Our target is a blue (type 1) copper domain-containing protein from the Bacteroidota/Chlorobiota group.

Here is its sequence: MNKKNRISIVLLMGCLAITSCGKKDAATTEEPTEINETTSDEGHPAAASNVLVITGDDQMQFNTKELRAEAGKPITLTLKHIGKIPKQAMGHNIVILQEGTNEADFAVKAAAAQETDYIPASEKSSIIAHTKLLGGGEQDTIEFTIDKKGTYNFLCSFPGHFAMMKGVLIVE

And here is our starting minibinder: DKKELEKYLKKYFPDFSEETYEDLAEELLKAKEQGNKKAVINIAGSLFRSFSKKKFKKYLKEFLKWFFKQ

Co-folded model of the target and the binder:
């Protein structure tokens, strides 16, 4: 397995536009420009606390089964539907459940709640927060706070999606 | 039974993991045991919607007929 070429980043030889090429010069000037910018961002300090992003796709998957947040501070959670299939056929939301909620029982009740986009009215006391139901290309952001440290289950409540779209929010 | 339902699902959706077949079968059976026909129809409808419109209608009807006869 010699996959070194995958990283064939040979690039770097300074300067290079094409590096190879095209760049002559002599001596010229460098540009600071552009940036060889580093990184700016390694610094992405903007990824500050309690700002969470999770995606759902056309294969009925969240991109992660675990989210982490700090207790007592507002959580900003964005769900992005990165697929193309419309809401009626491949809808996604994320529902954050109170501790102790039976997920499978919740999911069955949710699957019957088409009129409320699969948020069952009888179970609202079990829901800490939920996004809207999204179709492909859409996103929604919710803000909520959890004061008590613990592990909180999350799921997609669209019928049948719970089997593959569930995970935990660890509040620490 | 749950294993028979898992085999049924695997015939039409061969690319799911075994855990997914188990979880889907459990959810469908729980909905049926609770008399929640609407949940069964919506879950199955969601799964079979991945097929063409003609196959969707045919396969969903066949599944529901089989499942509620069990």
């Amino acid at each position: 397995m010699n996959k070194k070429n995958r990283i064939s980043i040979v690039l770097l030889m300074g300067c290079l536009a094409i590096t190879s090429c095209g760049k002559k010069d002599a001596a010229t000037t460098e540009e600071p420009t552009e940036i060889n910018e580093t990184t700016s961002d390694e610094g992405h300090p903007a990824a500050a606390s309690n700002v969470l992003v999770i995606t759902g796709d056309d294969q009925m998957q969240f991109n992660t089964k675990e989210l982490r947040a700090e207790a007592g501070k507002p959580i900003t959670l964005t769900l992005k539907h990165i697929g193309k299939i419309p809401k009626q056929a491949m809808g996604h939301n994320i529902v954050i459940l109170q501790e102790g909620t039976n997920e499978a029982d919740f999911a069955v009740k949710a699957a019957a709640a088409q009129e409320t986009d699969y948020i069952p009215a009888s179970e609202k006391s079990s829901i800490i927060a939920h996004t809207k139901l999204l179709g492909g290309g859409e996103q929604d952001t919710i803000e909520f706070t959890i004061d008590k440290k613990g592990t909180y289950n999350f799921l997609c409540s669209f019928p049948g999606h719970f089997a593959m779209m569930k995970g935990v929010l660890i509040v620490e | 039974d749950k294993k028979e339902l898992e085999k049924y699902l695997k015939k039409y959706f061969p690319d799911f993991s075994e855990e997914t077949y188990e979880d889907l079968a459990e959810e469908l059976l729980k909905a049926k045991e609770q008399g929640n026909k609407k949940a069964v129809i919506n879950i199955a409808g969601s799964l079979f919607r991945s097929f063409s419109k003609k196959k969707f209608k045919k396969y969903l009807k066949e599944f529901l007929k089989w499942f509620f006869k069990q």

Every structure and outcome here is computed rather than measured, so real binding may differ.

Now, when it comes to our first mutant, T to Y at position 20 and D to W at position 23, predicted binding gets far worse than for the starting design, our reference. In the binder's second helix, T20 rests on target M164, while D23 touches target A163 and forms a salt bridge with K166. With both rings in place, the binder has no reliable pose. Crowding and the lost charge are plausible causes, but we can't separate the swaps.

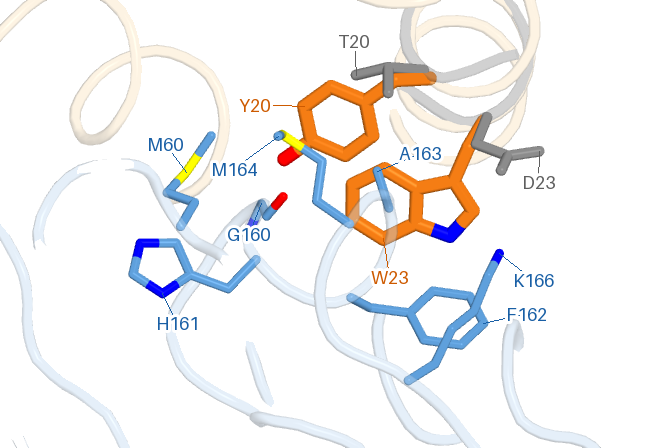
T to Y at 20 and D to W at 23 are overlaid on the reference pose, with old side chains gray, new ones orange and target residues, including A163, M164 and K166, blue. Throughout, dashed lines are the polar contacts of just the one model drawn; the text counts only contacts that most of the models share.

Following K to Y at position 38, the target is expected to be bound far worse than by the reference. K38, in the binder's third helix, lies against target A112 and pairs with E115. Tyrosine has no positive charge to offer that glutamate, which may be why this mutant can't be placed with confidence.

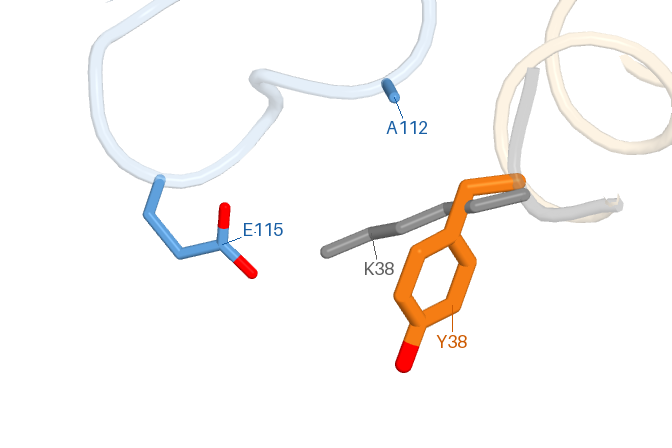
K to Y at 38 is laid onto the reference pose beside target A112 and E115.

Here's the takeaway for R to E at position 49: modelled binding deteriorates sharply. The arginine, further along the third helix, leans on target A89. The glutamate instead meets target P159 and hydrogen bonds to the backbone of G160. These contacts belong to a different pose, so the charge reversal seems to upset the original fit.

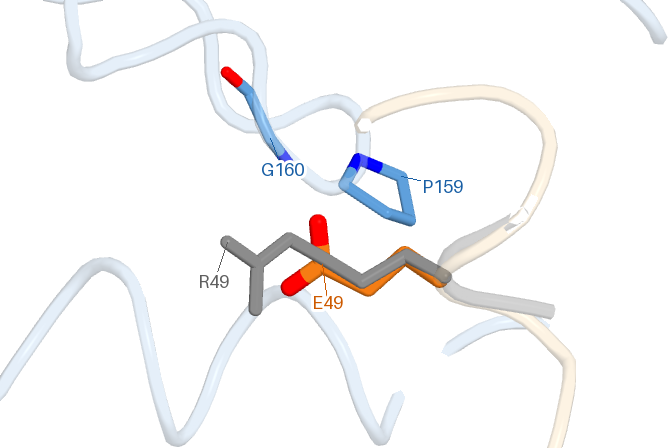
R to E at 49 appears near target P159 and G160, with the old binder laid onto the new pose.

Swapped into the reference, D to T at position 23 and A to L at position 39 severely impair predicted binding. Threonine can't keep the salt bridge to target K166. In the third helix, the binder's small A39 sits against target V108 and A111, where leucine may not fit. No trustworthy pose emerges, and either swap could be responsible.

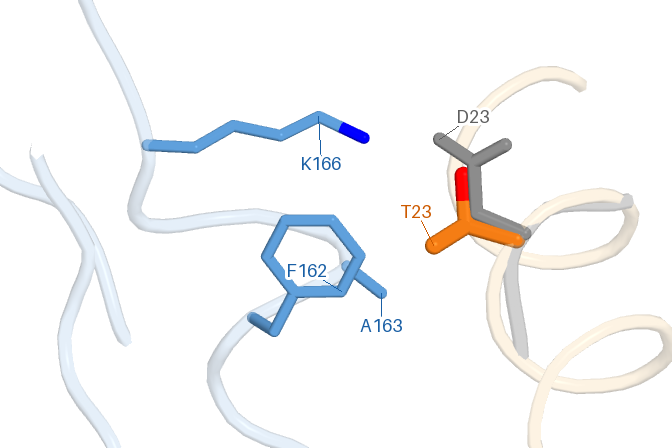
D to T at 23 is overlaid on the reference pose near target F162, A163 and K166.

Next we log F to P at position 16 and A to V at position 31, and predicted affinity is much worse. From a binder loop, F16 covers target M60 and M164, flexible, greasy partners for a ring; proline makes no lasting contact. Position 31, in the second helix, still touches target V108, but binder K30 and A39 lose that residue, and K30 also leaves target A104. A new hydrogen bond from binder S50 to the backbone of target A89 apparently doesn't compensate.

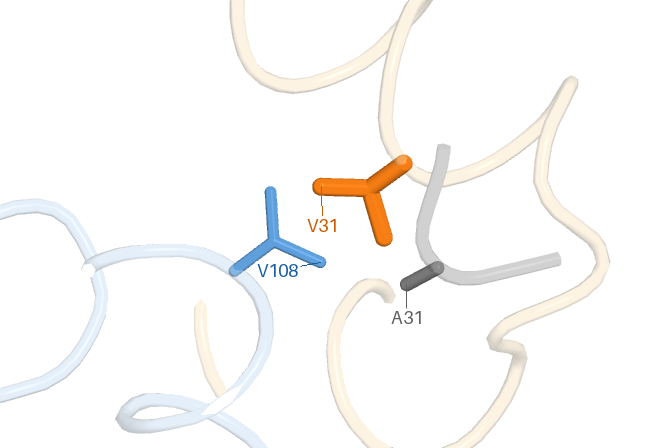
A to V at 31 is shown with target V108.

When it comes to N to R at position 42, computed binding gets far worse. This third-helix asparagine hydrogen bonds to the backbone of target A111 and lies against P159. The mutant has no dependable pose, and a likely reading is that arginine is too long to reproduce that close polar fit.

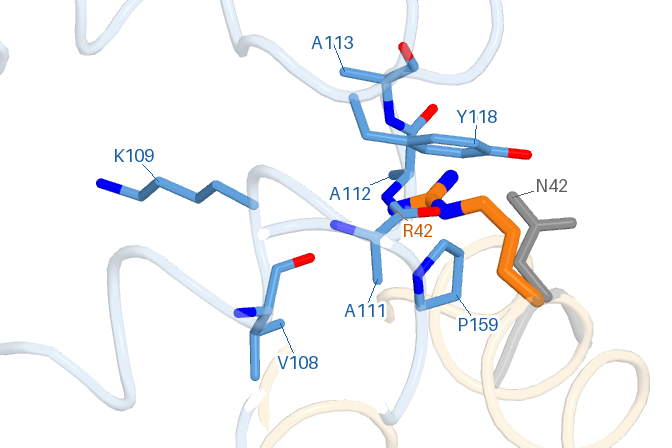
N to R at 42 is laid onto the reference pose among target A111, A112, Y118 and P159.

Following F to L at position 13, we expect the target to be bound better than by the reference. Neither side chain makes steady contact with the target from this loop. Elsewhere, binder L47 and F51 gain target M60, and binder S50 hydrogen bonds to the backbone of target A89, which binder R49 lets go. The smaller residue may act indirectly, letting the third helix settle differently. This mutant becomes our reference.

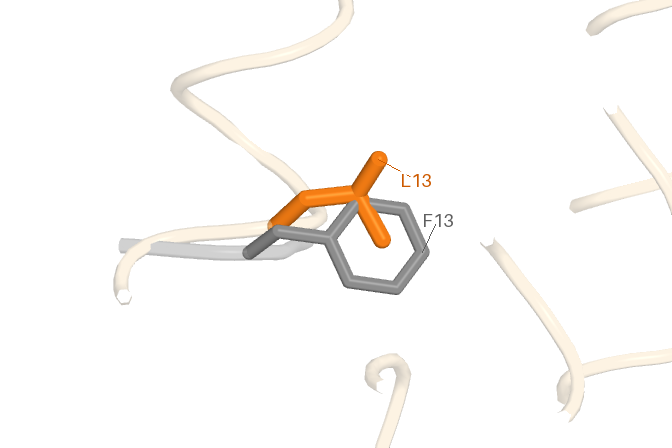
F to L at 13 is shown, with no target residue near enough to draw.

The takeaway for F to K at position 16 and A to Q at position 39 is that predicted binding deteriorates badly. A charge replaces the ring on target M60 and M164, and a longer, polar side chain replaces the methyl on target V108 and A111. The pose becomes uncertain. Both swaps look ill suited to those nonpolar surfaces, though neither is tested alone.

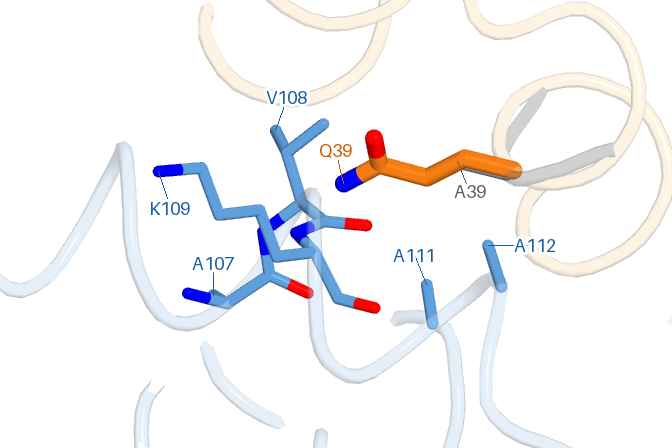
A to Q at 39 is overlaid on the reference pose near target V108, A111 and A112.

Put into the reference, K to A at position 38 greatly impairs modelled binding. Alanine removes both the long chain lying on target A112 and the charge facing E115, and no convincing pose remains. Since small alanine and large tyrosine both do poorly, bulk alone is an unlikely explanation; losing the long, positive side chain fits both.

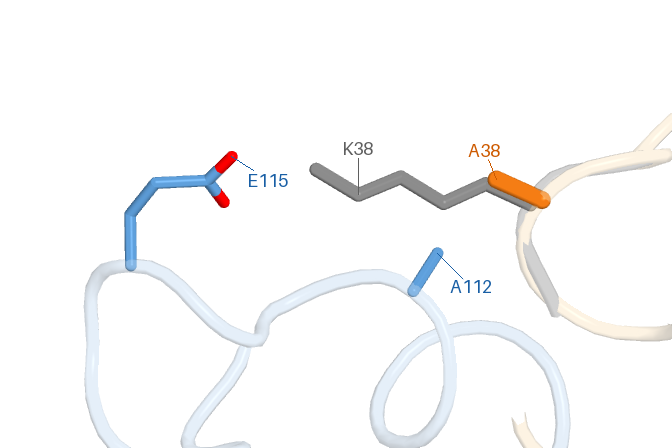
K to A at 38 is laid onto the reference pose beside target A112 and E115.

We log S to D at position 46, and expected affinity falls steeply. The third-helix serine nestles against target P159 and donates a hydrogen bond to its backbone. Aspartate can't donate that bond and would bring negative charge near a carbonyl oxygen, which may explain why this mutant has no reliable placement.

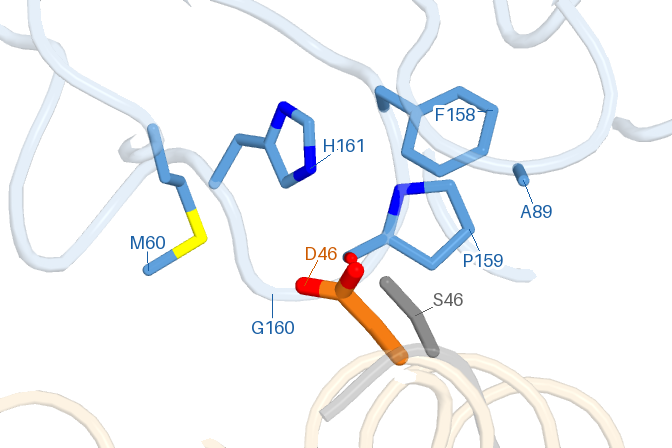
S to D at 46 is overlaid on the reference pose near target F158, P159 and G160.

Now, when it comes to E to V at position 27, predicted binding gets better. The glutamate, in the second helix, only grazes a largely nonpolar patch. Valine settles against target A104, A107, V108 and F162, plausibly covering that surface without the cost of burying a charge. Its binder neighbours T20, D23 and E26 gain contacts, although F16 loses target M60, A39 loses target A111, and S50 loses its hydrogen bond. We carry V27 forward with L13.

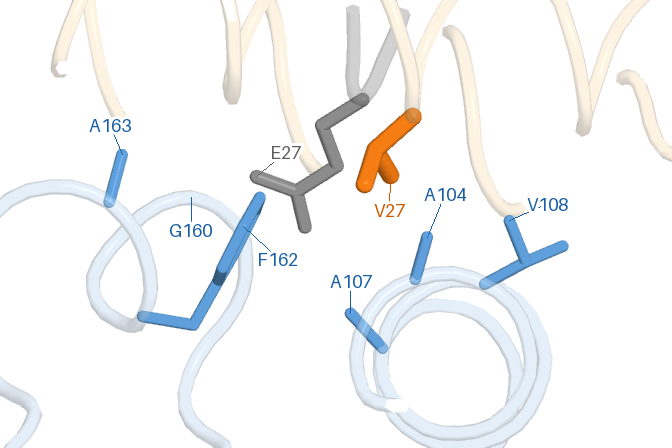
E to V at 27 is shown with target A104, A107, V108 and F162.

Following I to V at position 43 and S to A at position 50, the target is predicted to be bound about as well as by the reference. Both swaps are in the third helix. Valine keeps target P159 and G160 but no longer reaches A111, while position 50 only brushes target M60 and M90 either way. Binder V27 also loses target A107, and binder N36 loses target V108. This trimming seems tolerated, but we keep the reference.

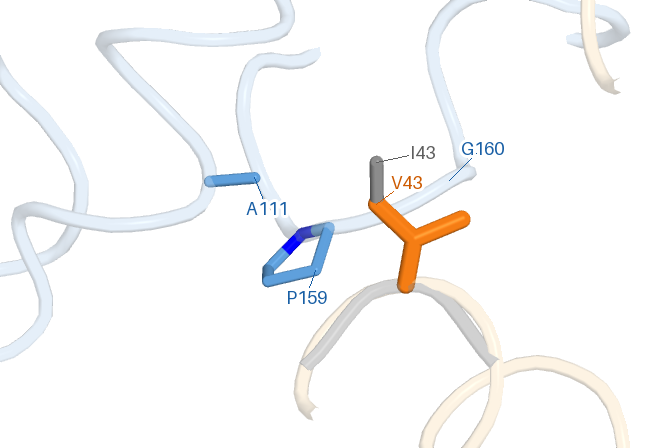
I to V at 43 is shown with target A111, P159 and G160.

Here's the takeaway for F to L at position 16 and K to R at position 38: computed binding holds roughly steady. Leucine keeps the contact with target M164. Arginine stays on target A112 and makes the E115 salt bridge, which lysine lacks in this particular reference. Binder F51 gains target M164 as binder L47 loses target M60. Each swap preserves its position's chemistry, which probably explains the tolerance. The reference stands.

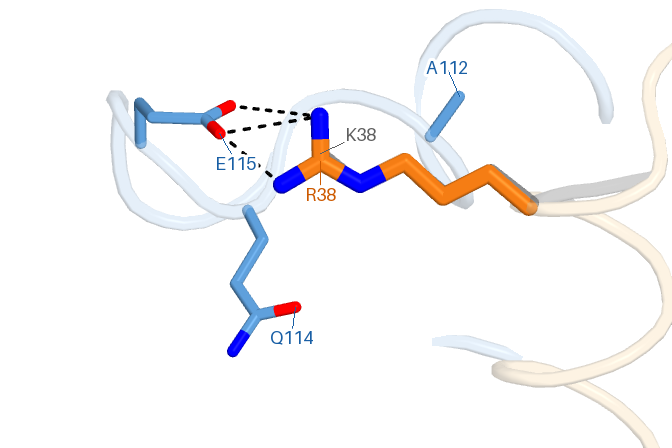
K to R at 38 is shown with target A112, Q114 and E115.

Swapped into the reference, T to V at position 20 and S to Y at position 52 boost predicted binding. Valine touches target A163 and M164 just as threonine does, but trades a hydroxyl for a methyl, which should suit those nonpolar partners. Position 52, in the third helix, has no lasting target contact before or after. Binder L24 gains target G160 and F162 as binder D23 leaves F162, and target M60 passes from binder L47 and F51 back to F16. We can't credit either swap alone, and both enter the reference.

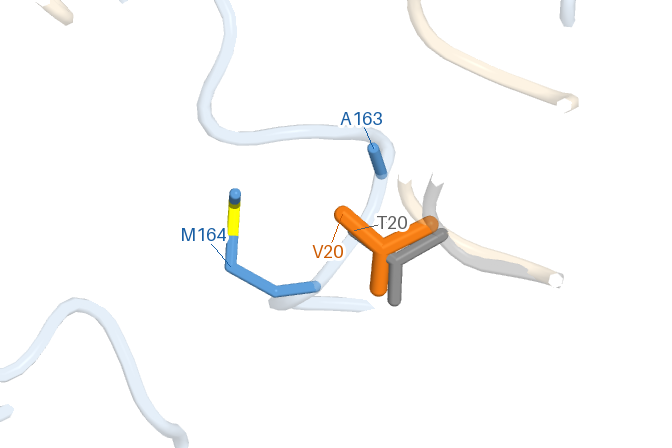
T to V at 20 is shown with target A163 and M164.

We log V to I at position 20, and predicted affinity is about the same. Isoleucine rests on the same target pair, A163 and M164. Its extra carbon finds no new partner, and valine stays.

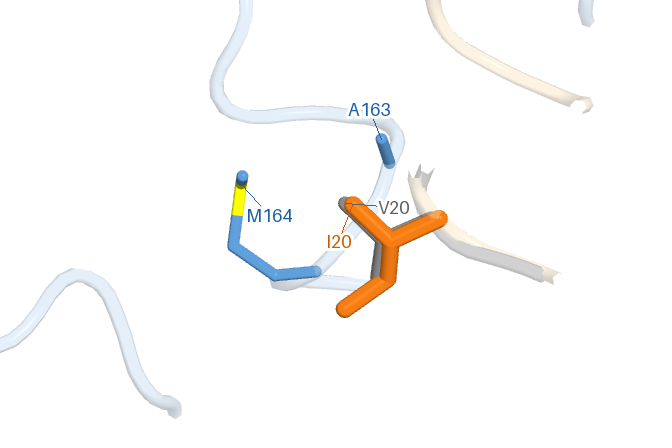
V to I at 20 is shown with target A163 and M164.

So our best design carries F to L at position 13, T to V at position 20, E to V at position 27 and S to Y at position 52. It is predicted to bind far better than the start, with a confidently modelled interface.

Here is its sequence: DKKELEKYLKKYLPDFSEEVYEDLAEVLLKAKEQGNKKAVINIAGSLFRSFYKKKFKKYLKEFLKWFFKQ

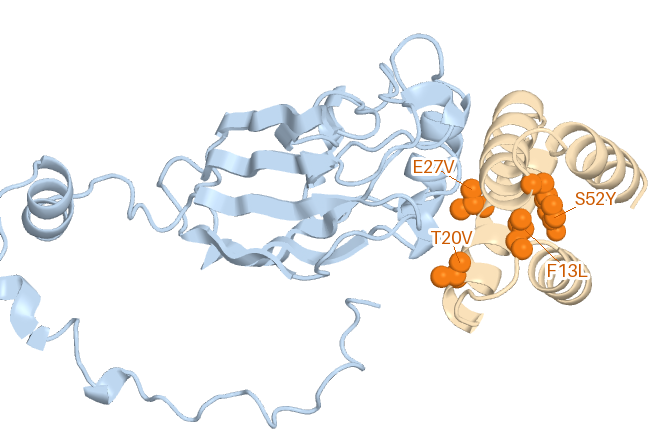
The final complex has the target in pale blue, the binder in pale orange and the changed side chains as orange spheres.

What does this target want from a binder? The predictions favor nonpolar side chains of modest size along the second helix: valine at 27 against target A104, A107, V108 and F162, leucine kept at 24, and valine or isoleucine at 20 against target A163 and M164. They favor a hydrophobic residue at 16, phenylalanine or leucine, and accept isoleucine or valine at 43. Away from direct contact, they prefer leucine at 13, while tyrosine at 52 is supported only alongside valine at 20.

They also favor keeping the polar anchors: lysine or arginine at 38 near target E115, asparagine at 42 for the backbone of target A111, and serine at 46 for the backbone of target P159. They argue against losing the positive charge at 38, putting arginine at 42, or placing acids at 46 or 49. More tentatively, because these swaps come in pairs, they favor keeping aspartate at 23 for target K166 and alanine at 31 and 39, and avoiding large rings at 20 and 23 and proline or lysine at 16.